The target was a protein from the Parcubacteria group, annotated as RNA signal recognition particle, and the sequence used may be a single domain. Its site combined helices, strands and a long, methionine-rich loop. The binder was a 124-residue nanobody, numbered sequentially rather than by an antibody scheme. All structures and binding effects were computed, not measured, and may be mistaken.

Target sequence: MAKYVDGFVFTVPEKNLSIYKKMAKEASVVWKKFGALDYKECRANNLSPDMHGMKAWSFPKMVKPKQGEEIWFSFIVYKSKKDRDAVNKKVMEYFNKKYANVEMKMPFDMKRFCTAGFTVEVE

Starting nanobody: QVQLVESGGGLVQPGGSLRLSCAASGFTSSLFYMAWFRQAPGKEREGVSWLNVLFGYTTYVDSVKDRFTISRHNANNTVYLQMNMLKPEDTAIYYCAASSRMYANRSAKPYDYWGQGTQVTVSS

Structure prediction before any mutation:
Amino acid sequence: MAKYVDGFVFTVPEKNLSIYKKMAKEASVVWKKFGALDYKECRANNLSPDMHGMKAWSFPKMVKPKQGEEIWFSFIVYKSKKDRDAVNKKVMEYFNKKYANVEMKMPFDMKRFCTAGFTVEVE
Amino acid sequence: QVQLVESGGGLVQPGGSLRLSCAASGFTSSLFYMAWFRQAPGKEREGVSWLNVLFGYTTYVDSVKDRFTISRHNANNTVYLQMNMLKPEDTAIYYCAASSRMYANRSAKPYDYWGQGTQVTVSS
């Protein structure tokens, strides 16, 4: 079975960087504990690479970050689509129990968040 | 202010199907959990299905597993409950609920936003 990837593109307000990194670190540990092969949370560094005169769409045009927001590209790698579903079930059950009585809000806006699943075709 | 409006309820024979819709409007960009609850006559409200919109995690109460499917259409902020193989015991008022919590258990407590409910009657 082909490996599988959950991909994410979103924005995080700069003022929330520390809070988000703390949440992401815990998530990384838990996803890997339950079987994820890799977990990366990547903050944008170069959103305007030199295209040498070629016209191309860009992450800022796609995502439209507000002033004070940074674009993130994050992904989680699994052994297969079936394994991804099993891992996510375990992770969600763990966090739903751990934070059952805690109001934990995501430090970013869903209007500028997208996610999708991807089949690994080449590695 | 978030508003949730259910539709798609009605009368159906056992074995039939219905699709419930929950349209969300207002300030919905912070909603991370959507759920369906139901309340049968003389019974307490119970959870039916839950969806974490961030990770696509779905879960169901055992009595509806493999018969009901929760889904979401991102373009119109609508959550659906496809109900197949309906039984008389599925008769209830069905409520849509939403939470801004990133993690929510299966109880009603974490859900701050509720629709008015839509009646589903399964009659032989």

The first candidate, Tyr57→Phe in CDR2, was strongly disfavored by the calculation. The tyrosine had rested against target Lys89 and Met92, whereas the variant could not be placed reliably. Only a hydroxyl was removed, and it had no evident hydrogen bond, so the contacts did not explain the loss.

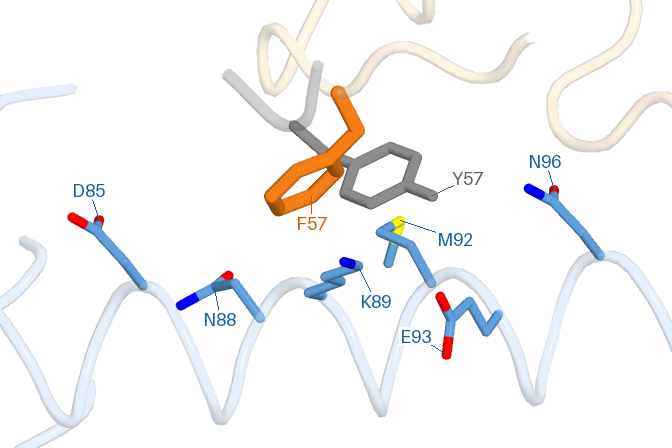
Tyr57→Phe near target Lys89, Met92 and Glu93, with the old side chain gray, the new one orange and target residues blue. Only one of the repeated predictions is pictured each time, with dashes for its possible hydrogen bonds; the text follows the consensus of the predictions, so the two can differ.

Ser29→Arg in CDR1, with Ser100→Gln and Ala104→Asn in CDR3, ranked lower. The serines had touched target Lys111 and grazed target Met104 and Lys105, respectively, while the alanine's backbone had hydrogen-bonded to target Asn96. Arginine beside a lysine might have been repelled, but the binding mode became uncertain and no edit was isolated.

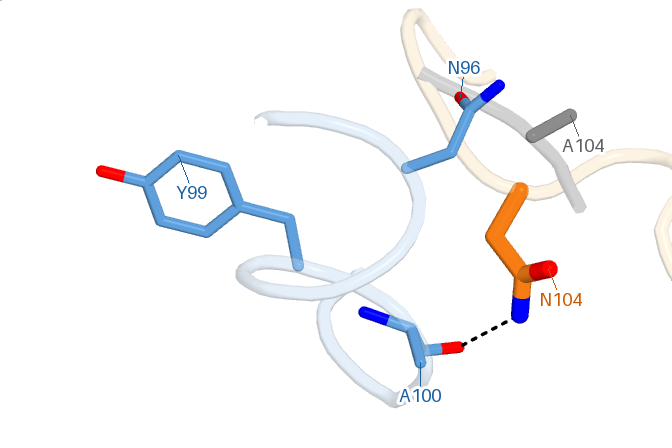
Ala104→Asn beside target Asn96, Tyr99 and Ala100.

With Phe55→Ser in CDR2 and Tyr103→Ser in CDR3, predicted affinity decreased sharply. The first ring had contacted target Phe8, Trp31 and Met92, and the second target Met92, Phe95, Tyr99 and Met104. No dependable complex emerged, plausibly because small polar serines could not cover these hydrophobic patches.

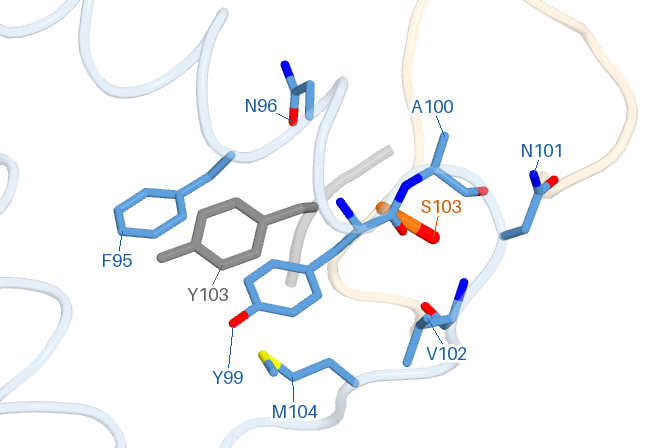
Tyr103→Ser, overlaid on the earlier pose, near target Phe95, Tyr99 and Met104.

Asn52→Phe in CDR2 plus Tyr103→Glu underperformed by a wide margin in silico. The asparagine had lain against target Met92, where a ring may have been too bulky, and glutamate would have brought charge to the tyrosine's nonpolar neighbors. Without a trustworthy pose, either explanation remained possible.

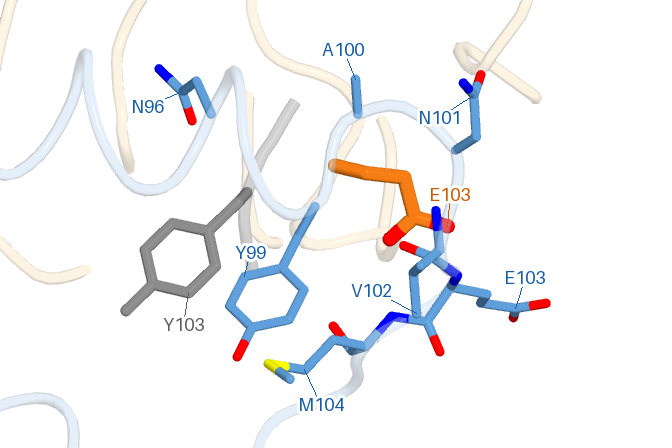
Tyr103→Glu, overlaid on the earlier pose, near target Asn96, Tyr99 and Met104.

Predicted binding was much weaker for Phe32→Met in CDR1 combined with Tyr103→Met. The phenylalanine had leaned on target Met106 and Met110. Both replacements were hydrophobic, yet the model found no convincing arrangement, suggesting that a flat ring mattered at one position or both.

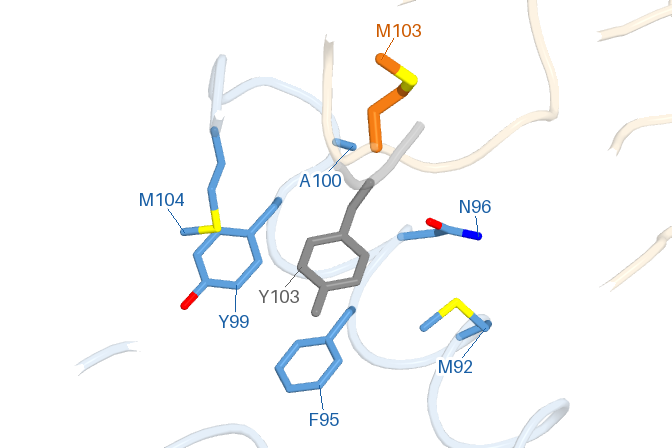
Tyr103→Met, overlaid on the earlier pose, among target Met92, Phe95, Tyr99 and Met104.

Ser100→Thr left predicted affinity essentially unchanged. Serine had brushed target Met104 and Lys105, and threonine brushed only the lysine. Binder Ser30 picked up target Met110 as binder Ser29 lost target Lys111. The extra methyl seemed tolerated at this margin of the interface, but it was not retained.

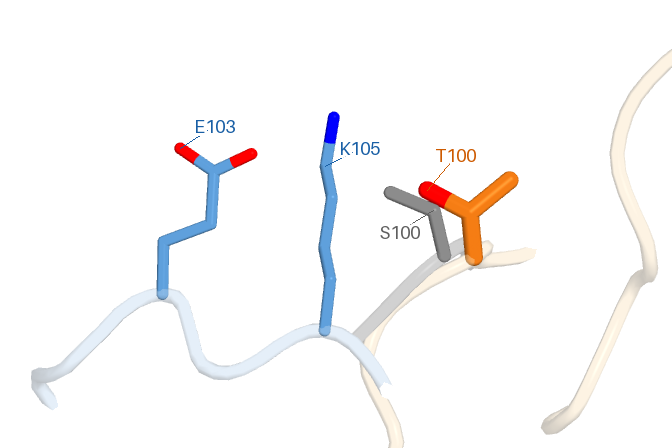
Ser100→Thr near target Glu103 and Lys105.

The CDR3 combination Tyr103→Arg, Ala104→Arg and Asn105→Ile ranked far lower. These positions had met the target's hydrophobic patch around Phe95, its Asn96 and its Ala100, respectively. The variant's placement was unresolved, perhaps because two long cationic chains suited a surface previously met by a ring and a small alanine poorly.

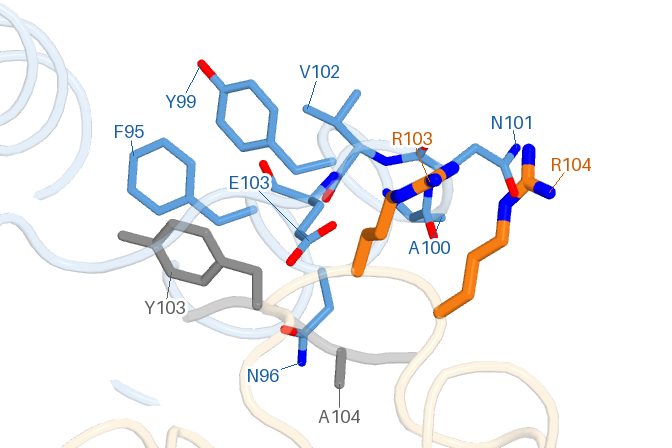
Tyr103→Arg and Ala104→Arg, overlaid on the earlier pose, near target Phe95, Asn96 and Tyr99.

The calculation heavily disfavored Asn52→Val and Leu54→Gly in CDR2 together with Arg101→Met in CDR3. The original residues had contacted target Met92, Met110 and Phe113, and Glu103, in that order. Glycine removed a hydrophobic side chain and methionine removed a positive charge near a glutamate. Either could have contributed, but no reliable complex was available to tell.

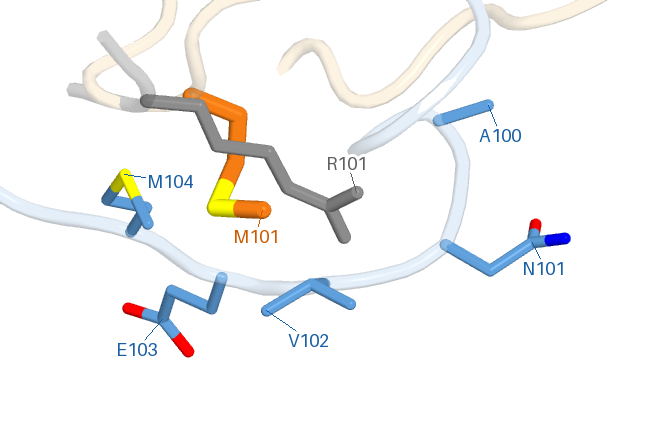
Arg101→Met, overlaid on the earlier pose, near target Ala100, Asn101 and Glu103.

For Ser29→Tyr, Ser100→Glu and Tyr103→Pro, predicted affinity fell steeply. Two small residues near target Lys111 and Lys105 grew, while proline replaced the ring against target Phe95 and Tyr99 and constrained the backbone. The pose was too uncertain to separate these effects.

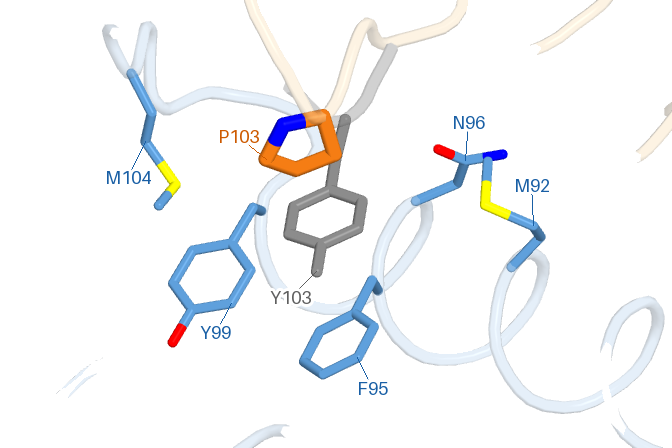
Tyr103→Pro among target Met92, Phe95, Tyr99 and Met104.

Asn105→Arg alone made predicted binding much weaker. The asparagine had contacted just target Ala100, yet the arginine variant had no well-defined placement. That modest contact hardly explained the result, although added length or positive charge may have been unwelcome. The starting design remained the incumbent.

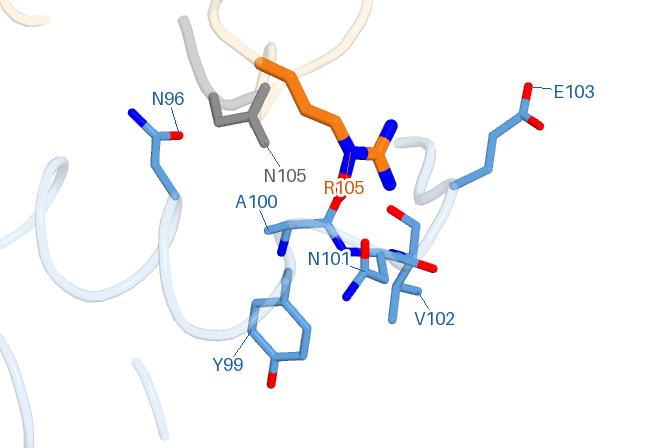
Asn105→Arg near target Tyr99, Ala100 and Asn101.

Phe32→Tyr ranked higher and became the incumbent. The ring kept its contacts with target Met106 and Met110 and now reached target Lys105, while binder Phe55 lost touch with target Phe8. Tyrosine probably suited this spot by preserving aromatic packing against the methionines while presenting a polar tip to the target's loop.

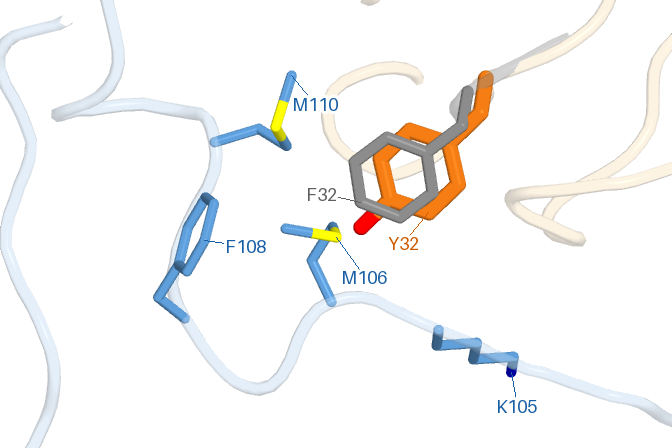
Phe32→Tyr beside target Lys105, Met106 and Met110.

Tyr32→Leu with Phe55→Trp underperformed the new incumbent in silico. Leucine held both target methionines but lost Lys105. Tryptophan added target Phe8 while retaining Trp31, Met92 and the backbone hydrogen bond to Arg84. Elsewhere, binder Tyr57 hydrogen-bonded to target Glu93, and binder Met102 and Tyr103 reached target Lys105 and Asn96, but binder Asn52 left target Met92. The added contacts did not bring a better prediction, possibly because the ring at binder position 32 was gone.

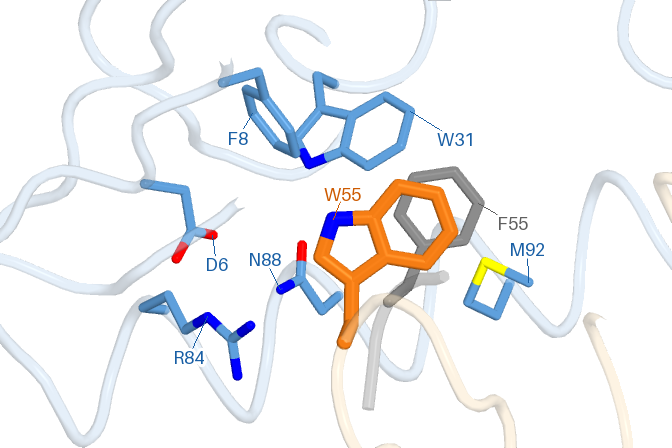
Phe55→Trp among target Phe8, Trp31, Arg84 and Met92.

Predicted affinity decreased with Arg101→Gln and Ala104→Pro. Glutamine stayed against target Glu103 but lacked the charge and the hydrogen bond that arginine made to the target Ala100 backbone in the incumbent. Proline preserved the backbone hydrogen bond to target Asn96. Binder Phe55 regained target Phe8 and binder Asn105 bonded to target Asn101, while binder Asn52 again lost target Met92. Removing the arginine was a plausible but unisolated cause.

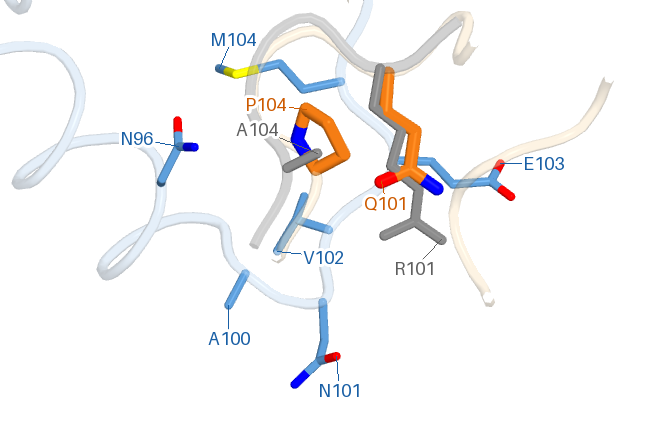
Arg101→Gln and Ala104→Pro near target Asn96, Ala100 and Glu103.

Ser100→Asp plus Met102→Tyr in CDR3 ranked far below the incumbent. The methionine had nestled against target Met23, Met104 and Met106, pairing backbone to backbone with Met104, and the serine had skimmed target Glu103 through Lys105. The variant could not be positioned with confidence. A bulky ring might have crowded the methionines, or aspartate might have been repelled by the glutamate.

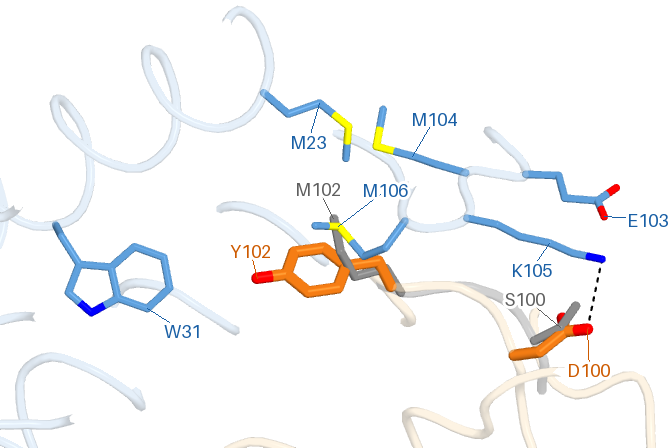
Met102→Tyr and Ser100→Asp near target Met23, Glu103, Met104 and Met106.

Gly56→Asp in CDR2 with Tyr103→Phe was strongly favored by the calculation, and both edits were carried forward. Glycine had made no persistent contact, whereas the aspartate formed a backbone hydrogen bond with target Arg84, whose charge it could also complement. Phenylalanine retained target Met92, Phe95, Tyr99 and Met104, so the hydroxyl appeared dispensable in that nonpolar setting. Binder Phe55 added a backbone hydrogen bond to target Asn88, and binder Met102 reached target Lys105. Neither edit could be credited alone.

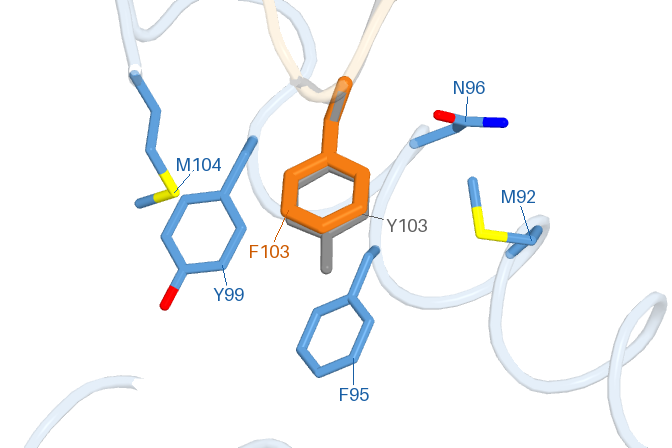
Tyr103→Phe among target Met92, Phe95, Tyr99 and Met104.

Leu54→Ile, Met102→Pro and Asn105→Asp together outperformed that incumbent in silico and were kept. Isoleucine exchanged target Met106 for Phe108 while holding Met110 and Phe113. Proline stayed against target Met104 and Met106 but gave up Met23, Lys105 and the backbone pairing, and aspartate lost the faint contact with target Ala100. Binder Ser29 gained a hydrogen bond to target Asp109, and binder Tyr33 and Val53 settled against target Asn96 and Met110, although binder Tyr32 lost target Lys105. A stiffer CDR3 and repacked CDR2 may have outweighed the losses.

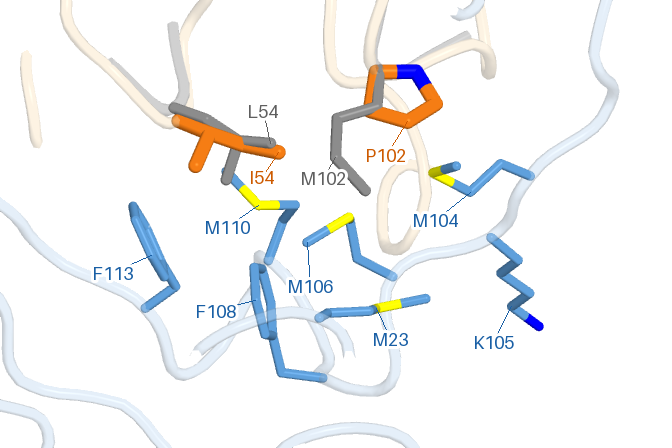
Leu54→Ile and Met102→Pro near target Met104, Met106, Phe108, Met110 and Phe113.

This candidate was the best overall, ranking far above the start with a confidently modelled interface. It carried Phe32→Tyr, Leu54→Ile, Gly56→Asp, Met102→Pro, Tyr103→Phe and Asn105→Asp.

Final nanobody: QVQLVESGGGLVQPGGSLRLSCAASGFTSSLYYMAWFRQAPGKEREGVSWLNVIFDYTTYVDSVKDRFTISRHNANNTVYLQMNMLKPEDTAIYYCAASSRPFADRSAKPYDYWGQGTQVTVSS

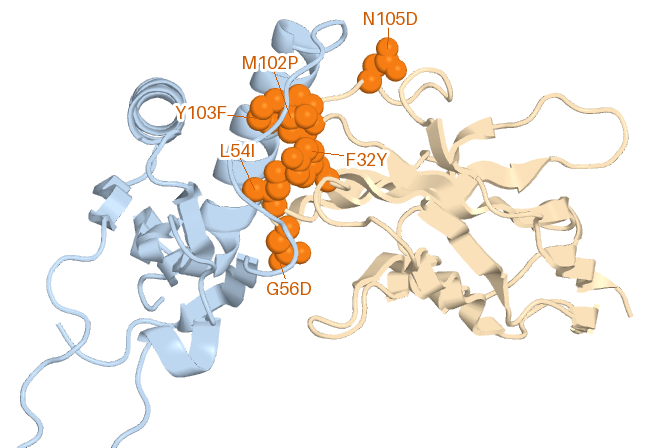
The final complex, with the target pale blue, the binder pale orange and side chains differing from the start as orange spheres.

For this target, the predictions favored aromatic rings on its hydrophobic patches: binder Phe103 against target Met92, Phe95, Tyr99 and Met104, and binder Phe55 against target Phe8, Trp31 and Met92. They also favored tyrosine at binder 57 and at binder 32, which in the final model hydrogen-bonded to the target Met106 backbone. Compact nonpolar residues, binder Ile54 and Pro102, covered the methionine-rich loop. Around this core, the preferred design placed binder Asp56 by target Arg84, binder Arg101 by target Ala100, binder Tyr33 and Ala104 by target Asn96, and binder Ser29 by target Asp109.

The clearest edits to avoid, each disfavored on its own, were phenylalanine at binder 57 and arginine at binder 105. Candidates with a nonaromatic residue at binder 32 or 103, no arginine at 101, or a side chain larger than threonine or acidic at 100 also ranked lower, though always with accompanying edits.